# Mutating a minibinder against a Panagrolaimus davidi MATH domain-containing protein

The target is a MATH domain-containing protein from Panagrolaimus davidi, possibly a single domain of it.

Target sequence: MNPPLKAIFSDFTPSQFLLRSYTDLSWDNRIVITNEQLYERGVDHSFKISTRASTVDPQTWNWTLKFTIASTVPNSHDQLKLNLASDDIDHSRSVEYLISVVGERKILRQVWGMKNFTKTRYHTDLDLQSKINVNELFSENSPLLVHGCLHLQLNLRPIL

Starting binder sequence: SLEEEFARFILGMGRAIREGIPAAELRPVLDEFLAKHLPDDQKENFLEMFDEITAKNPPEEAATQVEHILGWAYVMAERNQ

Structure prediction before any mutation:
Amino acid sequence: MNPPLKAIFSDFTPSQFLLRSYTDLSWDNRIVITNEQLYERGVDHSFKISTRASTVDPQTWNWTLKFTIASTVPNSHDQLKLNLASDDIDHSRSVEYLISVVGERKILRQVWGMKNFTKTRYHTDLDLQSKINVNELFSENSPLLVHGCLHLQLNLRPIL
Amino acid sequence: SLEEEFARFILGMGRAIREGIPAAELRPVLDEFLAKHLPDDQKENFLEMFDEITAKNPPEEAATQVEHILGWAYVMAERNQ
Repeated sequence: MNPPLKAIFSDFTPSQFLLRSYTDLSWDNRIVITNEQLYERGVDHSFKISTRASTVDPQTWNWTLKFTIASTVPNSHDQLKLNLASDDIDHSRSVEYLISVVGERKILRQVWGMKNFTKTRYHTDLDLQSKINVNELFSENSPLLVHGCLHLQLNLRPIL
Repeated sequence: SLEEEFARFILGMGRAIREGIPAAELRPVLDEFLAKHLPDDQKENFLEMFDEITAKNPPEEAATQVEHILGWAYVMAERNQ
């Protein structure tokens, strides 16, 4: 068992330790995609994110989140991409994530997932399109927007 | 405490799934538990995740994934206090 995982199980009951690792995530990962940015097709809108490397190690990991509305082929429908990149990766990193589309007074959509990152596979799409229809996003008075802006909350948890 | 209540529920749910109790029987139990701690919009999102996970995975993997989403449900519940 690698050291971070061993420490997790040795110092706490499994369920209580799991819950503490969830509450240790950074809450500064609120991302706002402005109305102007939503209409800039093919443009990467990047956001920097820092998270803990583990529940017991104070080292941080740095990430770049990229939001893009892109077409993959001529005359095809637009695709929504939300790509997470592990900055300066030196060894395998695995994270669990929760993406919330935040409305004015409620959580509108949520995507949960797990991704493994390596030096060669240092970025991946977070599958936001599985829960957000691009046509709904761009509809008149879209229910997904707050004053024309898309509000995302990203929670990340290292998996060791 | 909220943490203890969630921890016991997560352990019980994970065990029930691993033992092969059908998702249809567990869903009302999950619904009731989440309703005590989350607003309806957030509850419905986690129920949707539960449905997707249990439909796509064999019991051991489904249990593991459900335990993870309930960890996130705890984060959301703690945040709402």

Every structure and binding outcome here is predicted by computation, not measured.

## Trial 1: Glu3Val, His68Lys, Arg79Trp

With the starting binder as the template, what follows from valine in place of Glu3, lysine in place of His68 and tryptophan in place of Arg79?

Result: A large predicted loss, so the template stands. Binder Glu3 rests against target Leu19, Arg79 against target Trp27, and His68 hydrogen-bonds to target Tyr22 and Glu96. The variant cannot be placed reliably, leaving its contacts unknown.

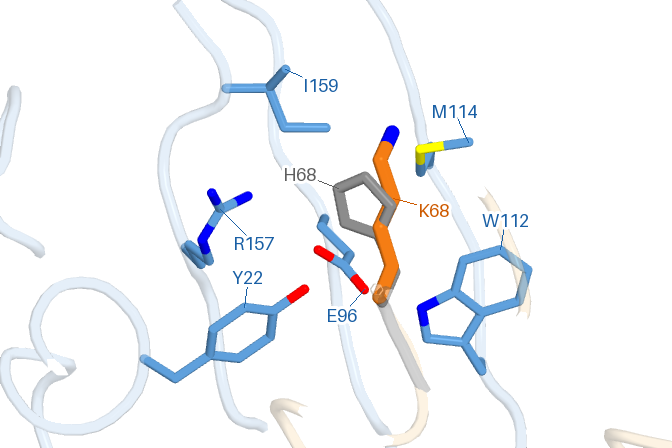
Lysine in place of His68, laid onto the template's pose, with the old side chain gray, the new one orange and target residues, including Tyr22, Glu96 and Trp112, blue. Each close-up shows one of several predicted models, with close polar atoms joined by dashes; the discussion ignores those that don't recur across predictions.

## Trial 2: Gln65Trp, Trp72Ser, Met76Leu

How does helix 4 take tryptophan in place of Gln65, serine in place of Trp72 and leucine in place of Met76?

Result: The set is predicted to impair binding severely, and no dependable pose emerges. Binder Trp72 nestles among target Tyr22, Leu98 and Arg157 and hydrogen-bonds to Glu96. Serine probably leaves that space empty, though the accompanying mutations may also disturb packing against target Trp112 and Ile107.

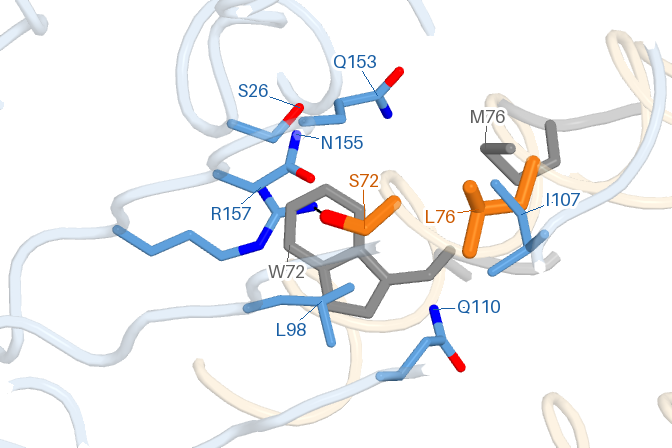
Serine in place of Trp72 and leucine in place of Met76, with target Leu98, Ile107 and Arg157.

## Trial 3: Gln42Asn, Glu48Ala, Glu52Met

What about asparagine in place of Gln42, alanine in place of Glu48 and methionine in place of Glu52, all in helix 3?

Result: These are predicted to be very harmful. The variant's pose is uncertain, but neutral side chains cannot keep the glutamates' salt bridges to target Lys131, and the shorter asparagine may fall short of target Ile107.

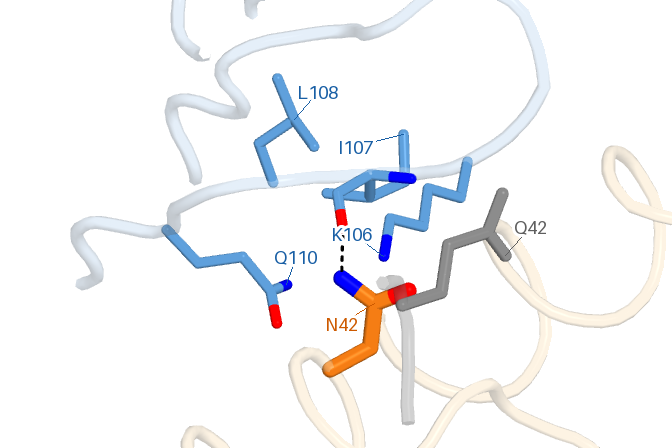
Asparagine in place of Gln42, with target Lys106, Ile107 and Gln110.

## Trial 4: Glu48Ile, Gly71Pro, Glu78Leu

What comes of isoleucine in place of Glu48, proline in place of Gly71 and leucine in place of Glu78?

Result: Predicted binding diminishes sharply. Binder residue 48 loses its salt bridge to target Lys131, and Leu78 finds no lasting partner. The binder shifts, gaining some contacts but losing its hydrogen bond to the backbone of target Ile107. Proline, lacking a backbone NH, may distort helix 4.

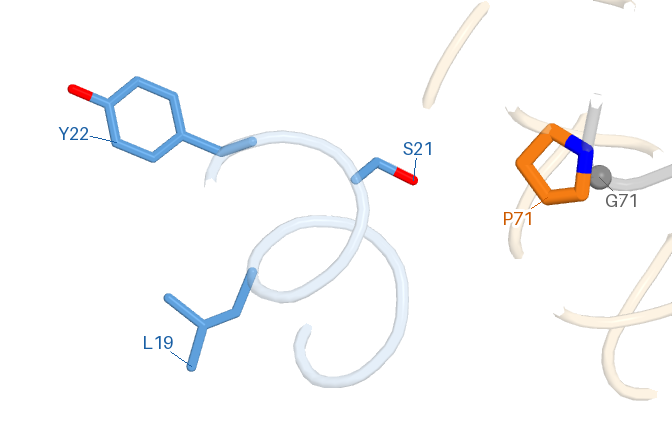
Proline in place of Gly71, with target Leu19, Ser21 and Tyr22.

## Trial 5: Phe46Met, Glu67Gln

Which way does binding move with methionine in place of Phe46 and glutamine in place of Glu67?

Result: The pair is predicted to impair binding. Binder Gln67 settles against target Tyr22, but Met46 gives up the phenylalanine's light touch on target Leu98 and Gln110. Binder Met49 leaves target Trp112, and Trp72 loses its hydrogen bond to target Glu96. Phe46 may help position its neighbours.

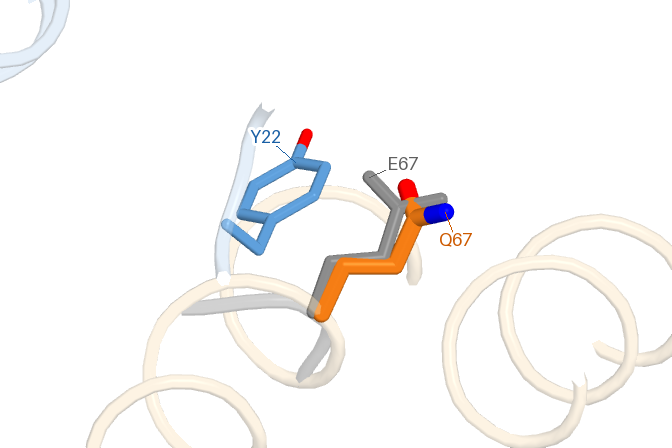
Glutamine in place of Glu67, with target Tyr22 and the old binder laid onto the new pose.

## Trial 6: Ile69Val, Arg79Ile

What would you expect from valine in place of Ile69 and isoleucine in place of Arg79, both in helix 4?

Result: A predicted loss. Valine still meets target Trp112, but Ile79 drops the arginine's contact with target Trp27. That may outweigh a new salt bridge between binder Arg15 and target Asp11.

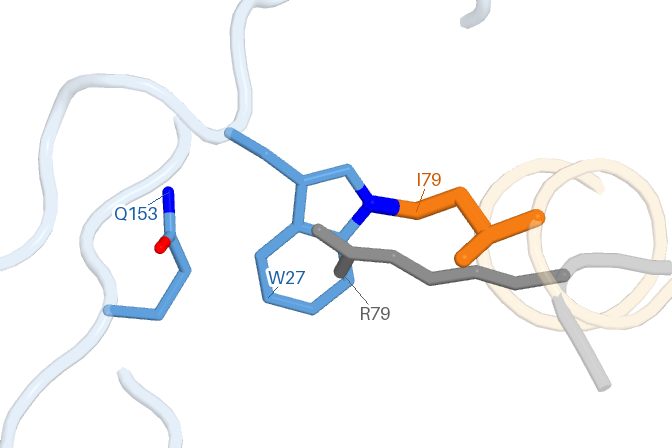
Isoleucine in place of Arg79, with target Trp27 and Gln153.

## Trial 7: His68Arg, Val75Leu

How does the same helix fare with arginine in place of His68 and leucine in place of Val75?

Result: Together they are predicted to diminish binding greatly. Arginine loses the histidine's hydrogen bonds to target Tyr22 and Glu96 and brings positive charge near target Arg157, which probably repels it. Leucine, although larger than valine, loses the packing against target Tyr22 and Trp27.

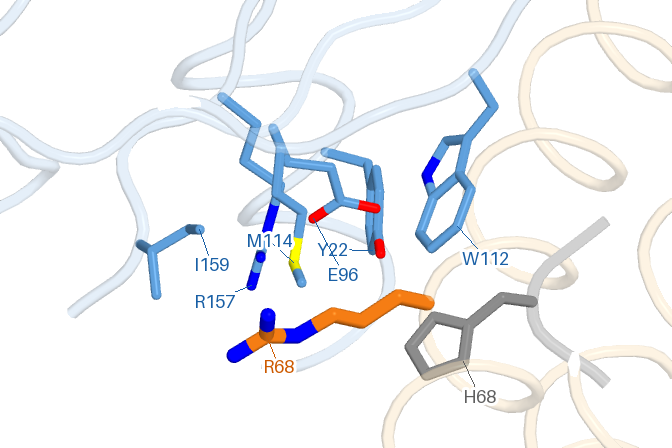
Arginine in place of His68, with target Tyr22, Glu96 and Arg157.

## Trial 8: Glu78Arg, Arg79Lys

Near the binder's C-terminus, what happens with arginine in place of Glu78 and lysine in place of Arg79?

Result: The pair is predicted to improve binding and joins the template. Arg78 lies against target Thr23, which glutamate only grazes. Lys79 trades packing on target Trp27 for a salt bridge with target Asp28. Closer packing and charge pairing could each contribute, and this trial cannot separate them.

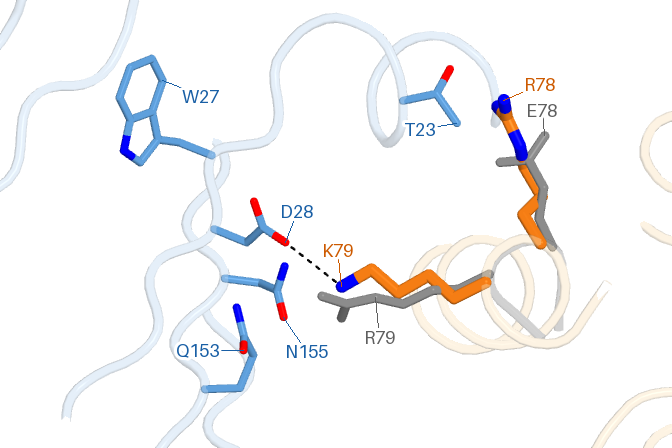
Lysine in place of Arg79 and arginine in place of Glu78, with target Thr23, Trp27 and Asp28.

## Trial 9: His68Ile, Trp72Tyr, Arg78Tyr

How does the new template respond to isoleucine in place of His68, tyrosine in place of Trp72 and tyrosine in place of Arg78?

Result: The predicted loss is large, with no trustworthy pose. Binder His68 and Trp72 each combine ring packing with a hydrogen bond to target Glu96. Isoleucine's side chain cannot hydrogen-bond, and tyrosine places its donor differently from tryptophan. Arg78's contact with target Thr23 may suffer too.

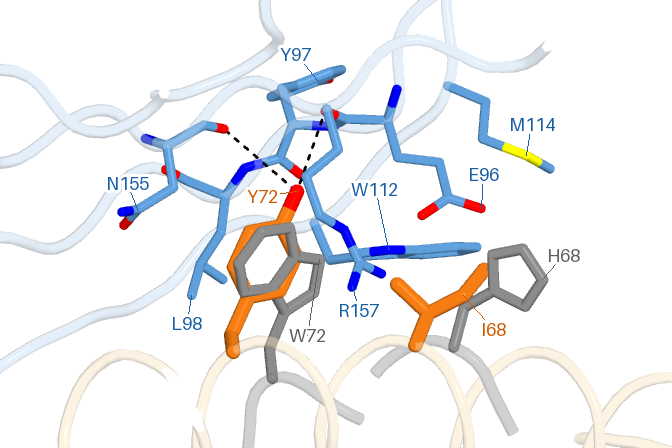
Tyrosine in place of Trp72 and isoleucine in place of His68, with target Glu96, Leu98 and Trp112.

## Trial 10: Asn45Tyr, Glu52Asp

Back in helix 3, what do tyrosine in place of Asn45 and aspartate in place of Glu52 do?

Result: They are predicted to be strongly harmful. Tyrosine broadens contact from target Gln110 to the whole Ile107–Gln110 stretch and hydrogen-bonds to the Leu108 backbone. However, neither binder Asp52 nor Glu48 now pairs with target Lys131. Aspartate may have the charge without the reach, or the bulky tyrosine may displace the helix.

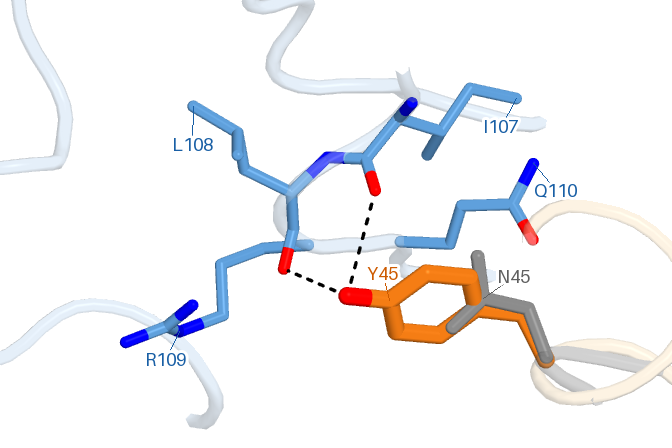
Tyrosine in place of Asn45, with target Ile107 through Gln110 and the old binder laid onto the new pose.

## Trial 11: Phe46Tyr, Leu70Glu

What is your guess for tyrosine in place of Phe46 and glutamate in place of Leu70?

Result: A steep predicted loss. Tyr46 only brushes target Leu98 and Gln110, and binder position 70 has no stable target contact either way. Small packing changes elsewhere explain little. Perhaps the added polarity unsettles the binder's own fold.

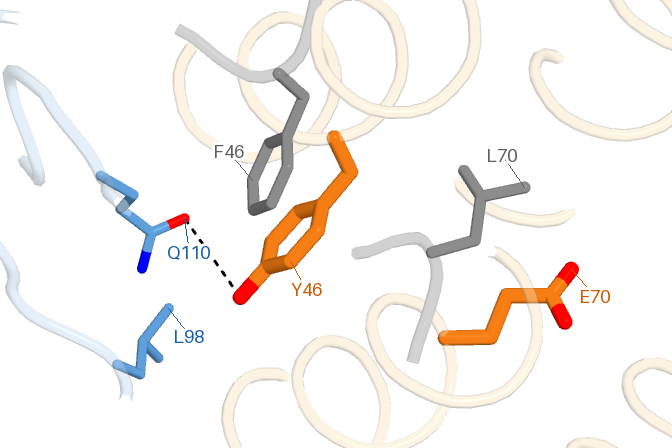
Tyrosine in place of Phe46 and glutamate in place of Leu70, with target Leu98 and Gln110.

## Trial 12: Arg8Lys, Gly12Ala, Asn45Leu

What follows from lysine in place of Arg8, alanine in place of Gly12 and leucine in place of Asn45?

Result: These are predicted to boost binding, and all enter the template. In helix 1, Lys8 gains contact with target Phe12, and Ala12 with target Phe9. In helix 3, Leu45 covers target Ile107 through Gln110, where asparagine meets only Gln110. Added nonpolar packing and steadier helices are plausible causes, though no single mutation can claim the gain.

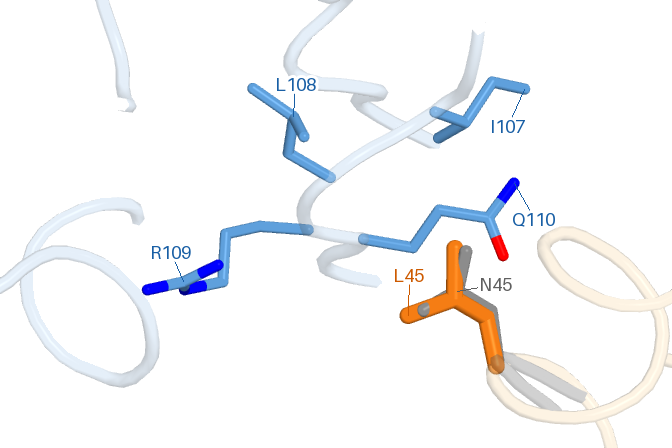
Leucine in place of Asn45, with target Ile107 through Gln110 and the old binder laid onto the new pose.

## Trial 13: Glu19Ile, Gln42Val, His68Met

How about isoleucine in place of Glu19, valine in place of Gln42 and methionine in place of His68?

Result: The combination is predicted to be harmful. Binder residue 19 still just skims target Ile8, while Val42 lets go of target Ile107. Met68 keeps packing against target Glu96 and Trp112 but loses the histidine's hydrogen bonds, suggesting that filling this space is not enough.

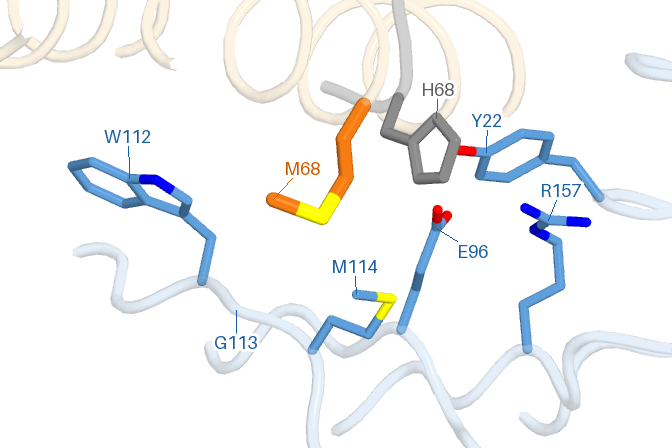
Methionine in place of His68, with target Glu96, Trp112 and Gly113.

## Trial 14: Met49Val, Arg78Gln, Lys79Asn

What happens with valine in place of Met49, glutamine in place of Arg78 and asparagine in place of Lys79?

Result: This set is predicted to impair binding badly. Binder Met49 reaches the hydrophobic target residues Leu98 and Trp112, whereas valine merely grazes Trp112. Gln78 scarcely meets target Thr23, and Asn79 loses the salt bridge to target Asp28. Each replacement is shorter, so lost reach may be the common cause, alongside lost charge.

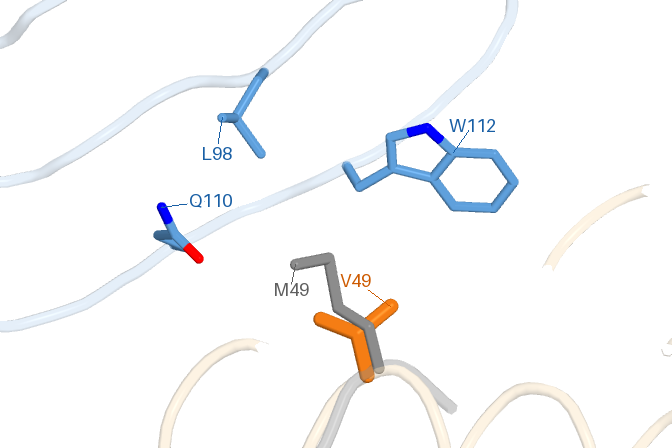
Valine in place of Met49, with target Leu98, Gln110 and Trp112.

## Trial 15: Gln42Ile, Phe46His

Where do isoleucine in place of Gln42 and histidine in place of Phe46 lead?

Result: To a predicted loss. In helix 3, Ile42 keeps the contact with target Ile107, and His46 touches target Gln110 as lightly as phenylalanine does. The contacts do not explain this outcome.

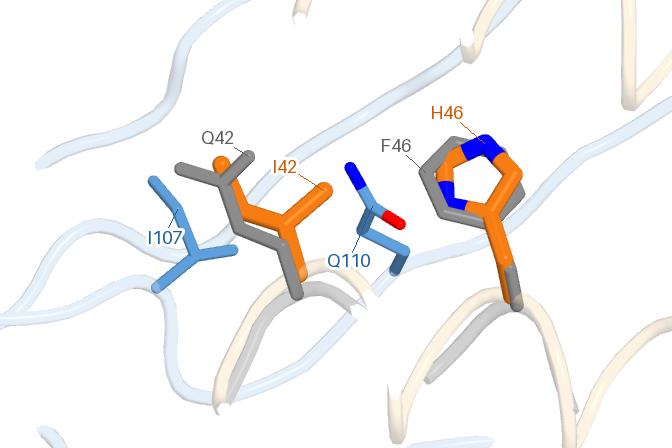
Isoleucine in place of Gln42 and histidine in place of Phe46, with target Ile107 and Gln110.

## Trial 16: Glu67Arg, Tyr74Leu

In helix 4, what is the effect of arginine in place of Glu67 and leucine in place of Tyr74?

Result: They are predicted to diminish binding. Arg67 only brushes target Tyr22, and Leu74 turns to Tyr22 instead of covering target Leu19 and Thr23. Binder Glu3 also loses a salt bridge with target Arg20. Tyrosine's broad ring may span this target helix better than leucine.

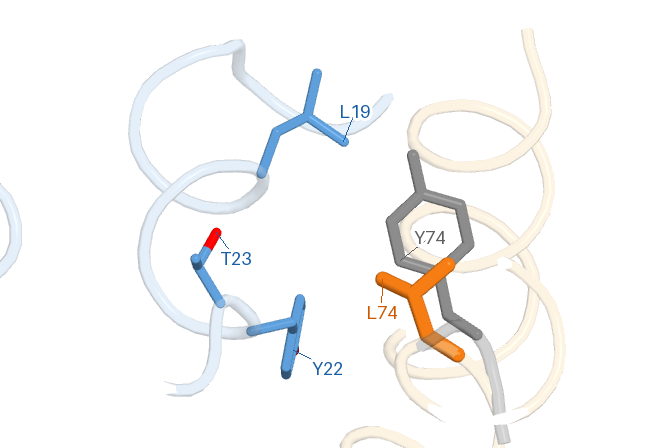
Leucine in place of Tyr74, with target Leu19, Tyr22 and Thr23.

## Trial 17: Lys8Arg, Leu45Gly, His68Arg

What do arginine in place of Lys8, glycine in place of Leu45 and arginine in place of His68 bring?

Result: A large predicted loss. Arg8 leaves target Phe12, and glycine, having no side chain, gives up nearly all contact with target Ile107 through Gln110. Arg68 again loses the hydrogen bond to target Glu96 and sits near the like charge of target Arg157. Any of these could contribute.

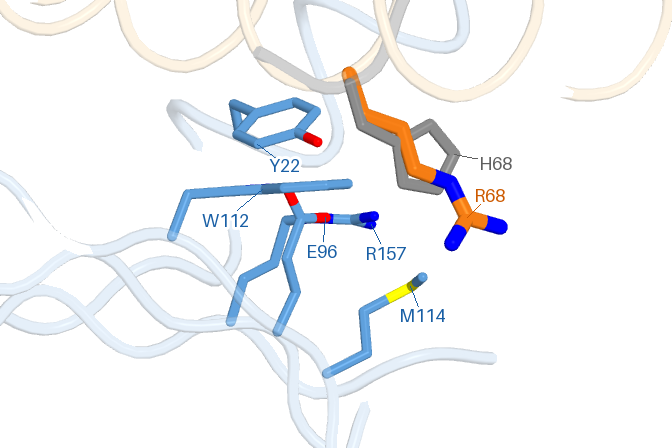
Arginine in place of His68, with target Glu96, Trp112 and Arg157.

## What this target wants from a binder

The best design is the template from trial 12, carrying Lys8, Ala12 and Leu45 along with Arg78 and Lys79 from trial 8. It is predicted to bind far better than the starting binder, with a confidently modelled interface.

Final binder sequence: SLEEEFAKFILAMGRAIREGIPAAELRPVLDEFLAKHLPDDQKELFLEMFDEITAKNPPEEAATQVEHILGWAYVMARKNQ

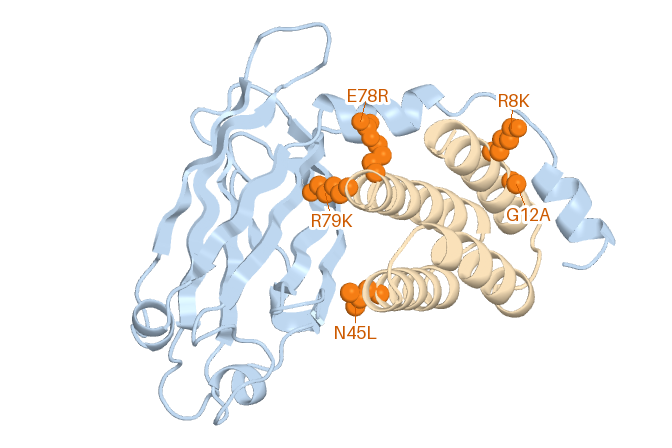
The whole final complex, with the target pale blue, the binder pale orange and side chains that differ from the start as orange spheres.

Because every trial combines mutations, preferences at single positions are inferences. In binder helix 4, the predictions favor rings that both pack and hydrogen-bond: His68 and Trp72, beside target Tyr22 and Glu96. They also favor aromatic Tyr74 over target Leu19 and Thr23, compact Val75 against target Tyr22, long Arg78 against target Thr23 and positive Lys79 opposite target Asp28.

In helix 3, they favor nonpolar Leu45 along target Ile107 through Gln110, long, flexible Met49 on target Leu98 and Trp112, Gln42 beside target Ile107, and glutamates at 48 and 52 facing target Lys131. In helix 1, they favor Lys8 and small Ala12 against target Phe12 and Phe9.

The predictions disfavor replacing binder His68, notably with positive charge near target Arg157, and shortening the side chains that reach the target. They also argue against proline within helix 4 and against replacing binder Phe46 or putting charge at Leu70, even though those positions hardly meet the target.